# Shaping a nanobody against the 1.3S subunit of a carboxyltransferase

The target is the 1.3S subunit of methylmalonyl-CoA carboxyltransferase from Rothia, the enzyme's small biotin carrier. The site spans several strands and their connecting loops, where acidic side chains lie among hydrophobic ones.

Target sequence: MPQNSNSPQHPNEHTLHSNQDDLGPTIVCAPFAGYLTLLVGQGEHVDAGQKLAIVEALKVETLVTARTHGRVGRITHTDGSYVTGGQLLLTIVPE

Starting nanobody (VHH): EVQLVESGGGVVQPGGSLRLSCAASGSTISGYVLYWYRQAAGIERELIATITRLGNAYYVDSVKGRFTISRDNSENTMYLQMNSLRAEDTGLYYCAARSFYSPSGTKYWGQGTLVTVSS

Backbone model:
Amino acid sequence: MPQNSNSPQHPNEHTLHSNQDDLGPTIVCAPFAGYLTLLVGQGEHVDAGQKLAIVEALKVETLVTARTHGRVGRITHTDGSYVTGGQLLLTIVPE
Amino acid sequence: EVQLVESGGGVVQPGGSLRLSCAASGSTISGYVLYWYRQAAGIERELIATITRLGNAYYVDSVKGRFTISRDNSENTMYLQMNSLRAEDTGLYYCAARSFYSPSGTKYWGQGTLVTVSS
Repeated sequence: MPQNSNSPQHPNEHTLHSNQDDLGPTIVCAPFAGYLTLLVGQGEHVDAGQKLAIVEALKVETLVTARTHGRVGRITHTDGSYVTGGQLLLTIVPE
Repeated sequence: EVQLVESGGGVVQPGGSLRLSCAASGSTISGYVLYWYRQAAGIERELIATITRLGNAYYVDSVKGRFTISRDNSENTMYLQMNSLRAEDTGLYYCAARSFYSPSGTKYWGQGTLVTVSS
């Protein structure tokens, strides 16, 4: 298996950096209840900070962004569906 | 059910501008989330801009700062102002609409309007 690329890192970092890959997909959840608008599709490459979705209530909306880069894995809701706070929206899997 | 018809496509030189229109009928657009997609030859249709029911606009990085999506609910029309056009912007441009609360996620699509950026 390929190791993480060696960068000019600290000398004694083999513990967490040798396992720097996430322990699994990054989970992206709705911050509040509302109606979902998806800005990305399954399999799409995303960068950290990229806009993923909007959760829109009657008079407010909240943007959901990626914390990590990767590919969009599972999307658990359709565009326009109602979601609740904390509900899984999609995953980002390491490439 | 909403019907959408795009217009405003054409041939333009690099650096030029075009304004696309998406005229809606059958329903008012005021309760809809509206989208622009584009499709280059041999590539899947890609989302490029979204404008919410509340009027907030979102763009993919490749068009941010050059393209502006807007809506005019009183004219039942959405627009895409495209500035600083580049050869890679060439393609069919589609508008799409989805009701704000749409459990099925159904989008209604226009037929597309062709934009060609070439010298």

Residues are numbered sequentially along each chain, not by an antibody scheme. All structures and effects on binding here are computed, not measured.

At the start, the binder's CDR2 loop lies against the target's Glu56, Glu61 and the turn between them, while CDR3 reaches the target's Tyr35, Thr37 and Asp79. Each round tests replacements on the baseline, the best design so far.

## CDR3 and the neighboring loops

Round 1 makes Y101R and T106I in CDR3, and predicted binding is stronger. Arg101 rests against the target's Tyr35 just as the tyrosine did, and position 106 has no lasting contact before or after. Elsewhere, the binder's Arg53 gains packing against target Glu56, and its Tyr58 against target Leu39. A positive charge may suit this acidic site, though the round cannot separate the two replacements. Both enter the baseline.

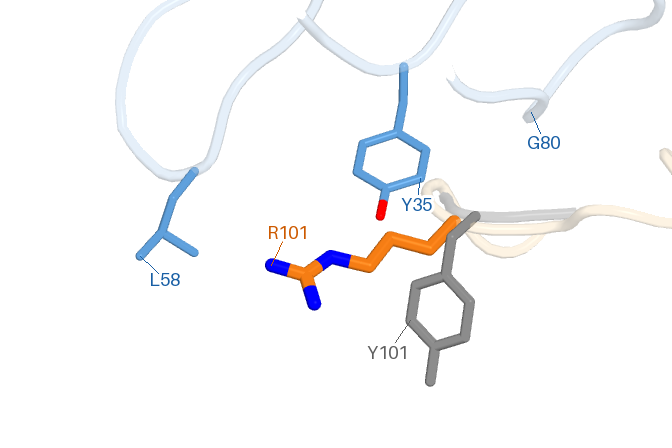
Y101R, with the old side chain in gray, the new one in orange, and target Tyr35, Leu58 and Gly80 in blue. These views use one predicted model apiece and draw its polar contacts as dashes; only those that persist from model to model count as bonds in the text.

Round 2 combines R53K in CDR2 with R101K and S102L in CDR3. Computed binding goes down sharply, and the baseline stays. Arg53 had formed a salt bridge with target Glu56 and hydrogen bonds to the backbone of Ala57 and Leu58, while Ser102 bonded backbone to backbone with target Gly80. Lysine keeps the charge but lacks arginine's fan of hydrogen bond donors. That is only a possible cause, since the variant cannot be placed reliably on the target.

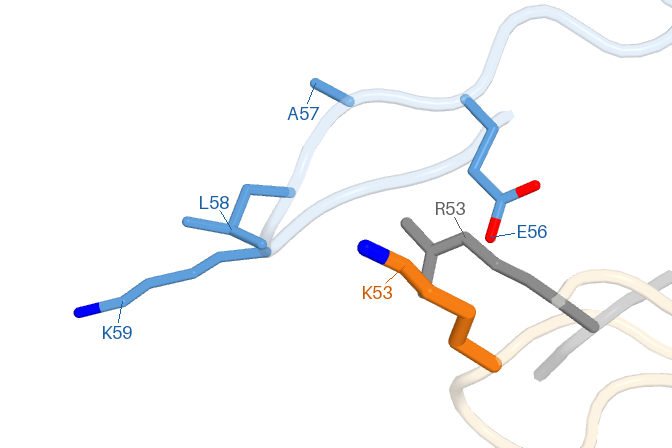
R53K beside target Glu56, Ala57, Leu58 and Lys59.

In round 3, R101Y alone is computed to be unfavorable. The restored tyrosine only grazes target Tyr35 and Leu58, and the binder's Ser102 loses its backbone bond to Gly80. This suggests that the arginine contributed in round 1, and it stays.

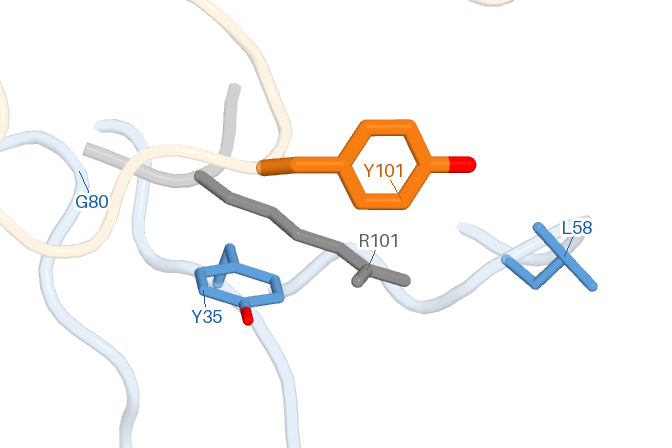
R101Y near target Tyr35, Leu58 and Gly80.

Round 4 pairs N56Y in CDR2 with F100R in CDR3, and the modelled interaction gets much weaker. The new tyrosine still lies against target Glu61 but lacks asparagine's hydrogen bond to it. Arg100 keeps phenylalanine's partners, target Tyr35 and Glu56, while the binder's Arg53 loses its bond to Ala57. The missing hydrogen bonds may explain the drop, and neither replacement is kept.

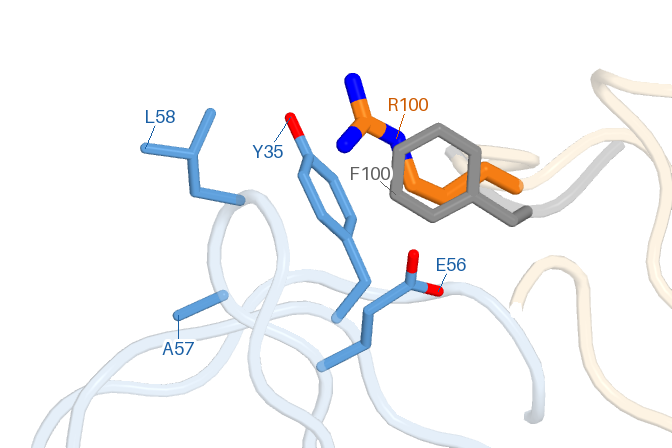
F100R with target Tyr35, Glu56, Ala57 and Leu58.

With R101F and I106F in round 5, predicted binding is weaker. Phe101 leans on target Leu58 instead of Tyr35, and position 106 still finds no steady partner. As in round 3, losing the arginine may be the cost, and the pair is dropped.

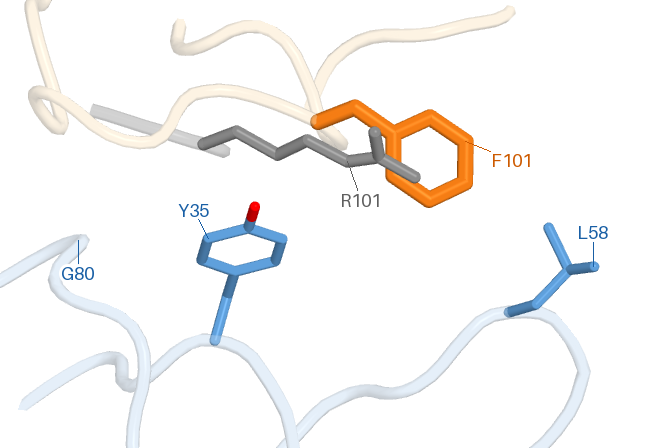
R101F near target Tyr35, Leu58 and Gly80.

Round 6 tries G31E in CDR1, and computed binding is essentially unchanged. Neither residue holds a contact with the target, so the added charge probably has little to act on. The baseline keeps glycine.

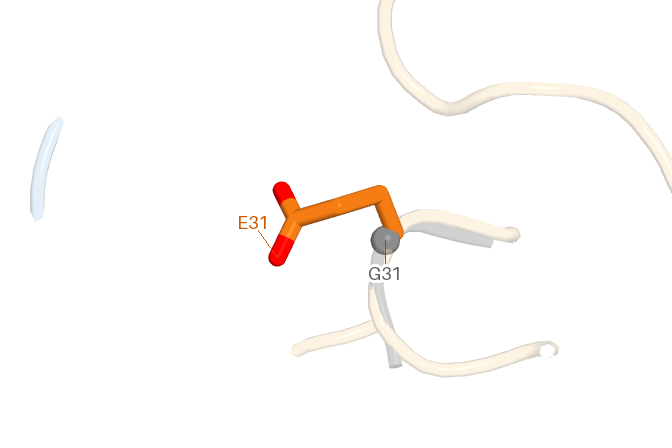
G31E, with no target residue close enough to be drawn.

Round 7 brings R53Y and S102T, a pair computed to be unfavorable. Tyr53 merely brushes target Leu58, without arginine's salt bridge or backbone hydrogen bonds. Thr102 trades the bond to target Gly80 for a glancing contact with target Tyr35. Either loss could matter, and both replacements are discarded.

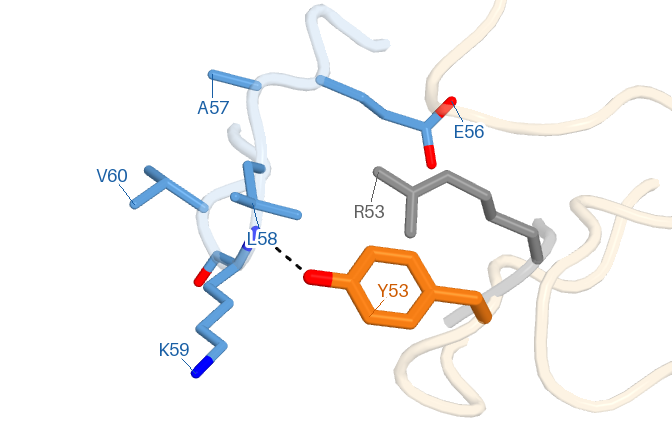
R53Y beside the target stretch from Glu56 to Val60.

In round 8, R101Y comes with S102P, and predicted binding is far weaker. No dependable arrangement of the complex emerges. R101Y was already costly alone, and proline may add to that by restricting the backbone where Ser102 met target Gly80. The baseline holds.

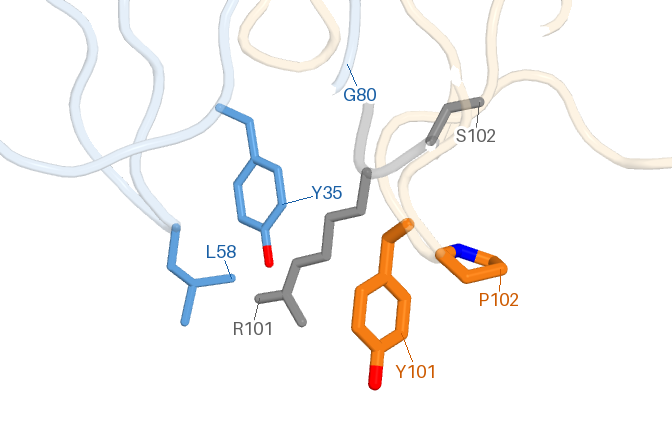
R101Y and S102P laid onto the earlier design's pose, near target Tyr35, Leu58 and Gly80.

## CDR2 and the surface around target Glu61

Round 9 makes Y58D in CDR2 and P103L in CDR3. The modelled interaction gets much weaker, leaving the binder's position uncertain, and the pair is rejected. Tyr58 had covered target Leu39, Lys51, Ile54 and Leu63 while hydrogen bonding to Glu61, whereas Pro103 only skimmed the target. Aspartate would remove that broad cover and bring a negative charge near Glu61, making it the likelier cause.

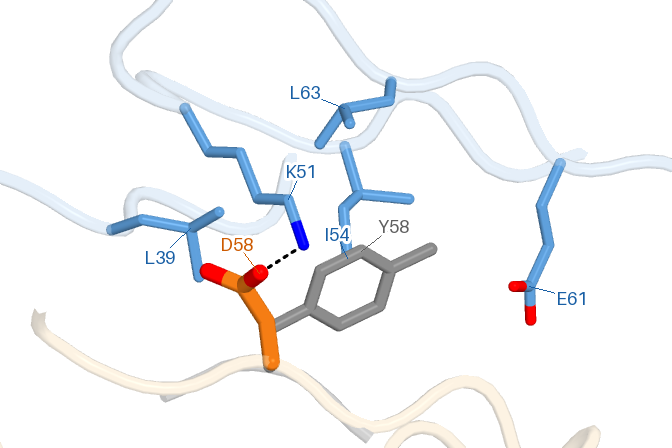
Y58D among target Leu39, Lys51, Ile54, Glu61 and Leu63.

Round 10 tests N56D by itself, and computed binding goes down. The two side chains are nearly the same shape, and both sit against target Glu61. However, asparagine's amide can donate a hydrogen bond to that carboxylate, while aspartate confronts it with a like charge. Together with round 4, this points to a need for a compact donor, and Asn56 remains.

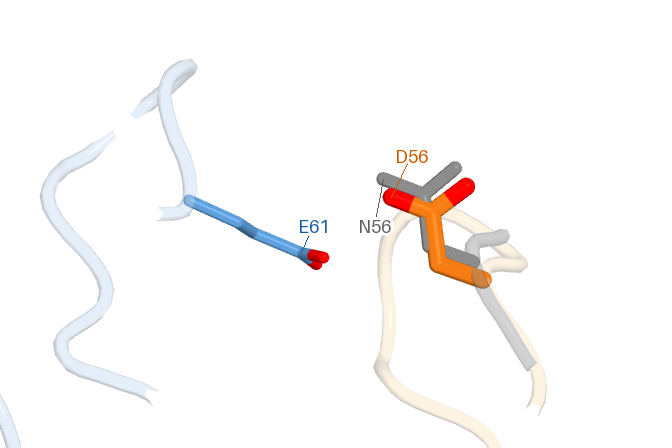
N56D next to target Glu61.

T50Y, in CDR2, is the only replacement in round 11 and is computed to be strongly unfavorable. Threonine had fitted against target Leu39. The variant has no trustworthy pose to inspect, but a large ring plausibly crowds the interface here. Threonine is retained.

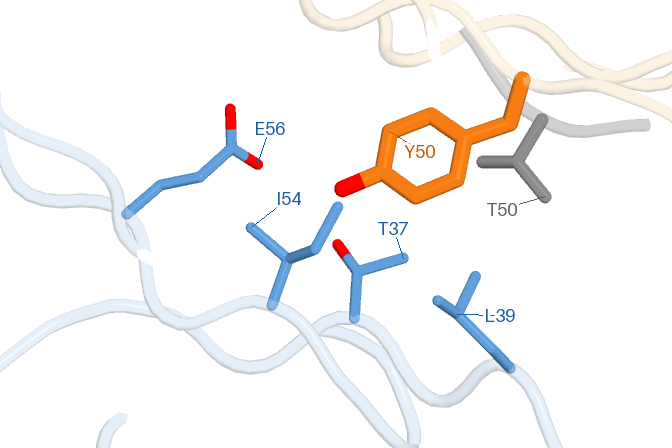
T50Y with target Thr37, Leu39, Ile54 and Glu56.

Round 12 combines V33P in CDR1 with R53W and N56D, and predicted binding is much weaker. Val33 had made only light contact with target Thr37 and Glu56. The complex is too uncertain to read, but the set repeats the unfavorable aspartate and removes the arginine that paired with Glu56. None is carried forward.

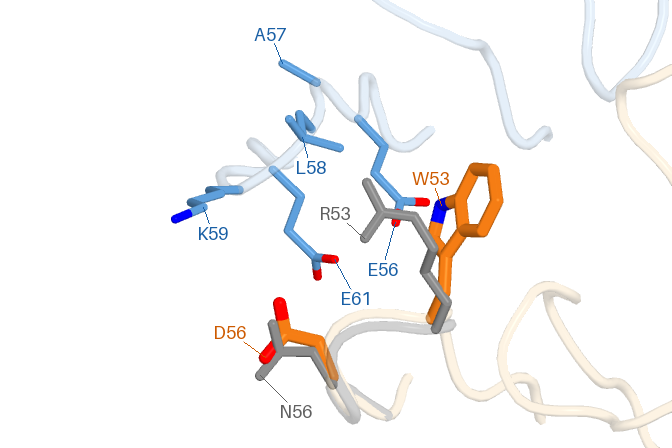
R53W and N56D laid onto the earlier design's pose, with target Glu56 to Lys59 and Glu61.

Round 13 changes all three loops with Y35N, T52Y and R98Q. Computed binding goes down steeply, and the baseline stands. The binder's Thr52 had hydrogen bonded to target Glu61, and its Arg98 had bonded to Thr37 while lying against Asp79 and Gly80. Added bulk at 52 or lost charge at 98 could be responsible, but without a credible pose the cause stays open.

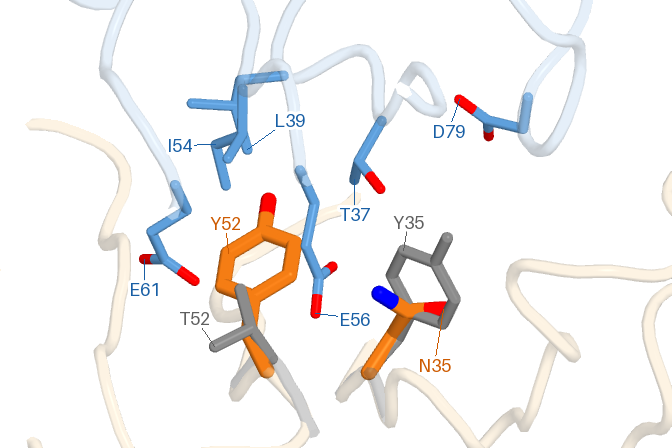
T52Y and Y35N laid onto the earlier design's pose, with target residues including Thr37, Glu56, Glu61 and Asp79.

In round 14, Y35D in CDR1 and L54H in CDR2 make the modelled interaction weaker. Binder position 35 loses its faint contacts with target Thr37 and Asp79. His54 gains a hydrogen bond to target Glu56 but gives up leucine's packing on Lys59 and Val60, and neighboring Arg53 loses its bonds to the target backbone. The new bond apparently does not repay a looser hold on the turn, and the pair is set aside.

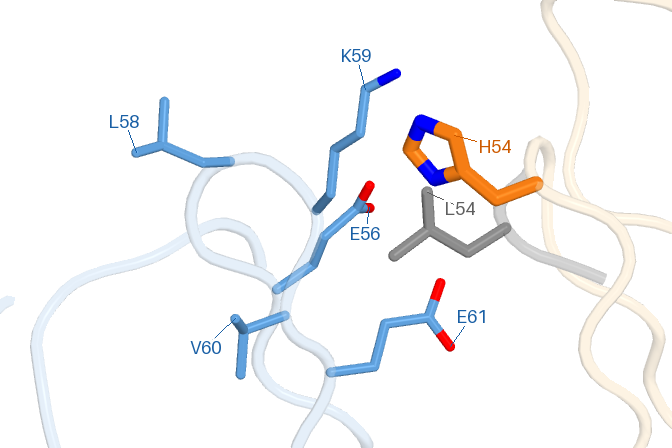
L54H beside target Glu56, Leu58, Lys59, Val60 and Glu61.

## The loops around target Glu56 and Leu58

Round 15 makes V33T in CDR1, and computed binding goes up. Threonine is about the size of valine, with a hydroxyl in place of one methyl group. Where valine hardly reached target Glu56, threonine packs against it and forms a hydrogen bond, a likely source of the gain. The binder also shifts, so that its framework residues Tyr37 and Val60 meet target Asp79 and Leu39, respectively. Thr33 joins the baseline.

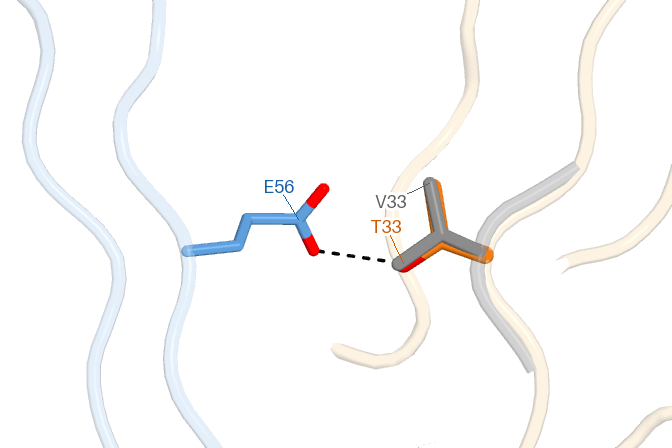
V33T beside target Glu56, with the old binder laid onto the new pose.

Round 16 introduces G31E, R101Y and S102D, and the set is computed to be favorable. In the shifted pose, Arg101 and Ser102 had no stable contacts left. Tyr101 now rests on target Leu58, Asp102 lightly touches target Tyr35, and Glu31 remains unengaged. The binder's Arg98 also gains a salt bridge to target Glu56, and its Ile106 meets Asp79.

The changed pose may explain why tyrosine is acceptable here, unlike in round 3, although no single replacement can take the credit. All three are carried forward.

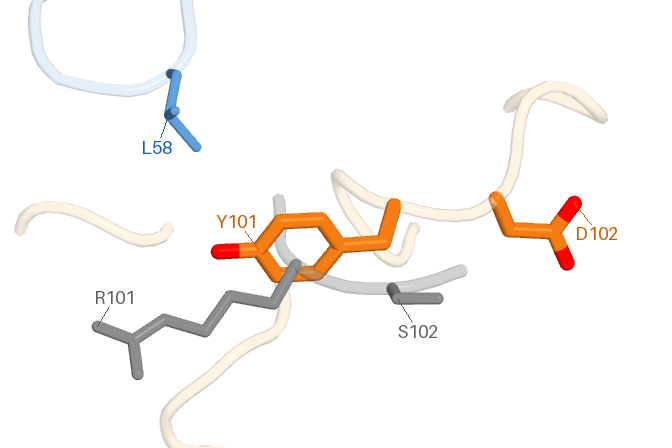
R101Y and S102D near target Leu58.

With R53S and Y58R in CDR2 and G105P in CDR3, predicted binding in round 17 is far weaker. The variant finds no convincing placement and is dropped. Arg53 had held the backbone of target Leu58, Tyr58 had spanned the hydrophobic patch beside Glu61, and Gly105 had just reached Gly80. The result echoes other rounds that replace Arg53 or Tyr58, though proline could also distort CDR3.

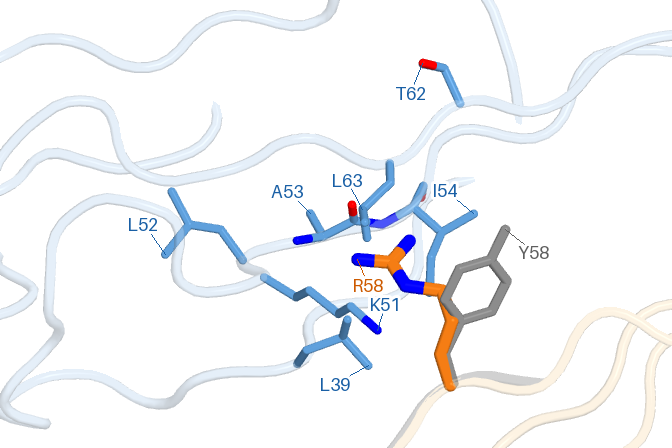
Y58R laid onto the earlier design's pose, with target residues including Leu39, Lys51, Ile54 and Leu63.

Round 18 tries L54Y alone, and computed binding goes down. Leucine had nestled against target Val60 and Glu61, while tyrosine lies on Lys59 and hydrogen bonds to the backbone of Leu58. As with histidine in round 14, an extra hydrogen bond seems a poor exchange for leucine's fit. Leu54 stays.

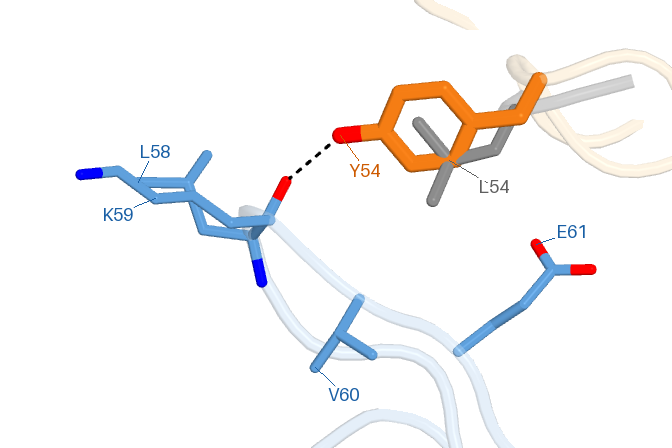
L54Y beside target Leu58, Lys59, Val60 and Glu61.

Round 19 pairs T33V with S99N in CDR3, and the modelled interaction gets much weaker. Valine loses the hydrogen bond to target Glu56 and scarcely contacts it, while position 99 has no steady partner in either form. This agrees with round 15, although an indirect effect of Asn99 cannot be excluded. Neither is kept.

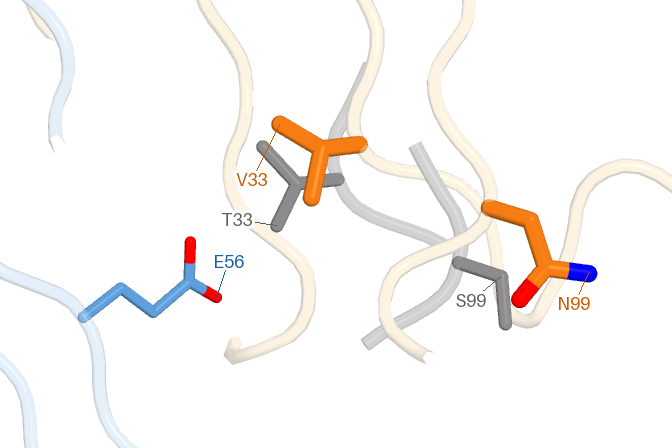
T33V and S99N with target Glu56.

## The interface as a whole

The best design is the one from round 16, with predicted binding far stronger than at the start and a confidently modelled interface. It carries G31E, V33T, S102D and T106I, with position 101 back at its original tyrosine.

Final sequence: EVQLVESGGGVVQPGGSLRLSCAASGSTISEYTLYWYRQAAGIERELIATITRLGNAYYVDSVKGRFTISRDNSENTMYLQMNSLRAEDTGLYYCAARSFYDPSGIKYWGQGTLVTVSS

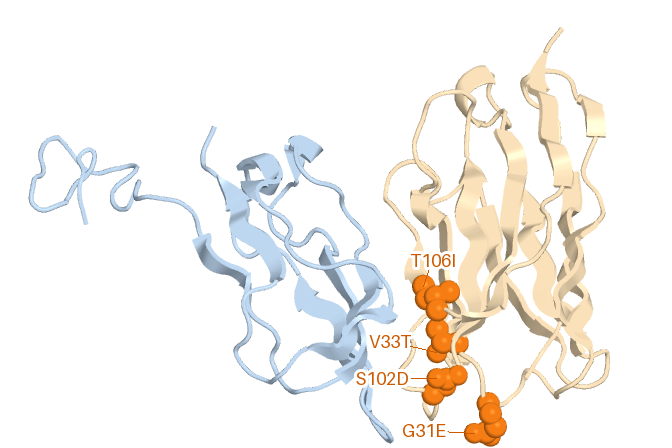
The final complex, with the target in pale blue, the binder in pale orange, and side chains that differ from the start as orange spheres.

The predictions favor a binder that meets the target's two central glutamates with compact hydrogen bond donors: Thr33 for Glu56, and Thr52 and Asn56 for Glu61. They also favor keeping Arg53 on the backbone of the target's turn and Arg98 paired with Glu56, although those arginines were only ever replaced alongside other residues.

Around this polar center, the favored design supplies hydrophobic packing. Its Tyr58 covers target Leu39, Ile54 and Leu63 while bonding to Glu61, its Leu54 fits against target Val60, and its Phe100 lies on target Tyr35, Ala57 and Leu58. The choice at binder position 101 appears to depend on the pose and its neighbors, and position 31 seems to matter little.

The predictions argue against an acidic side chain facing Glu61, a bulky ring at binder position 50, and a polar ring in place of Leu54. On this surface, they favor a new hydrogen bond when it comes from a side chain that already fits the space.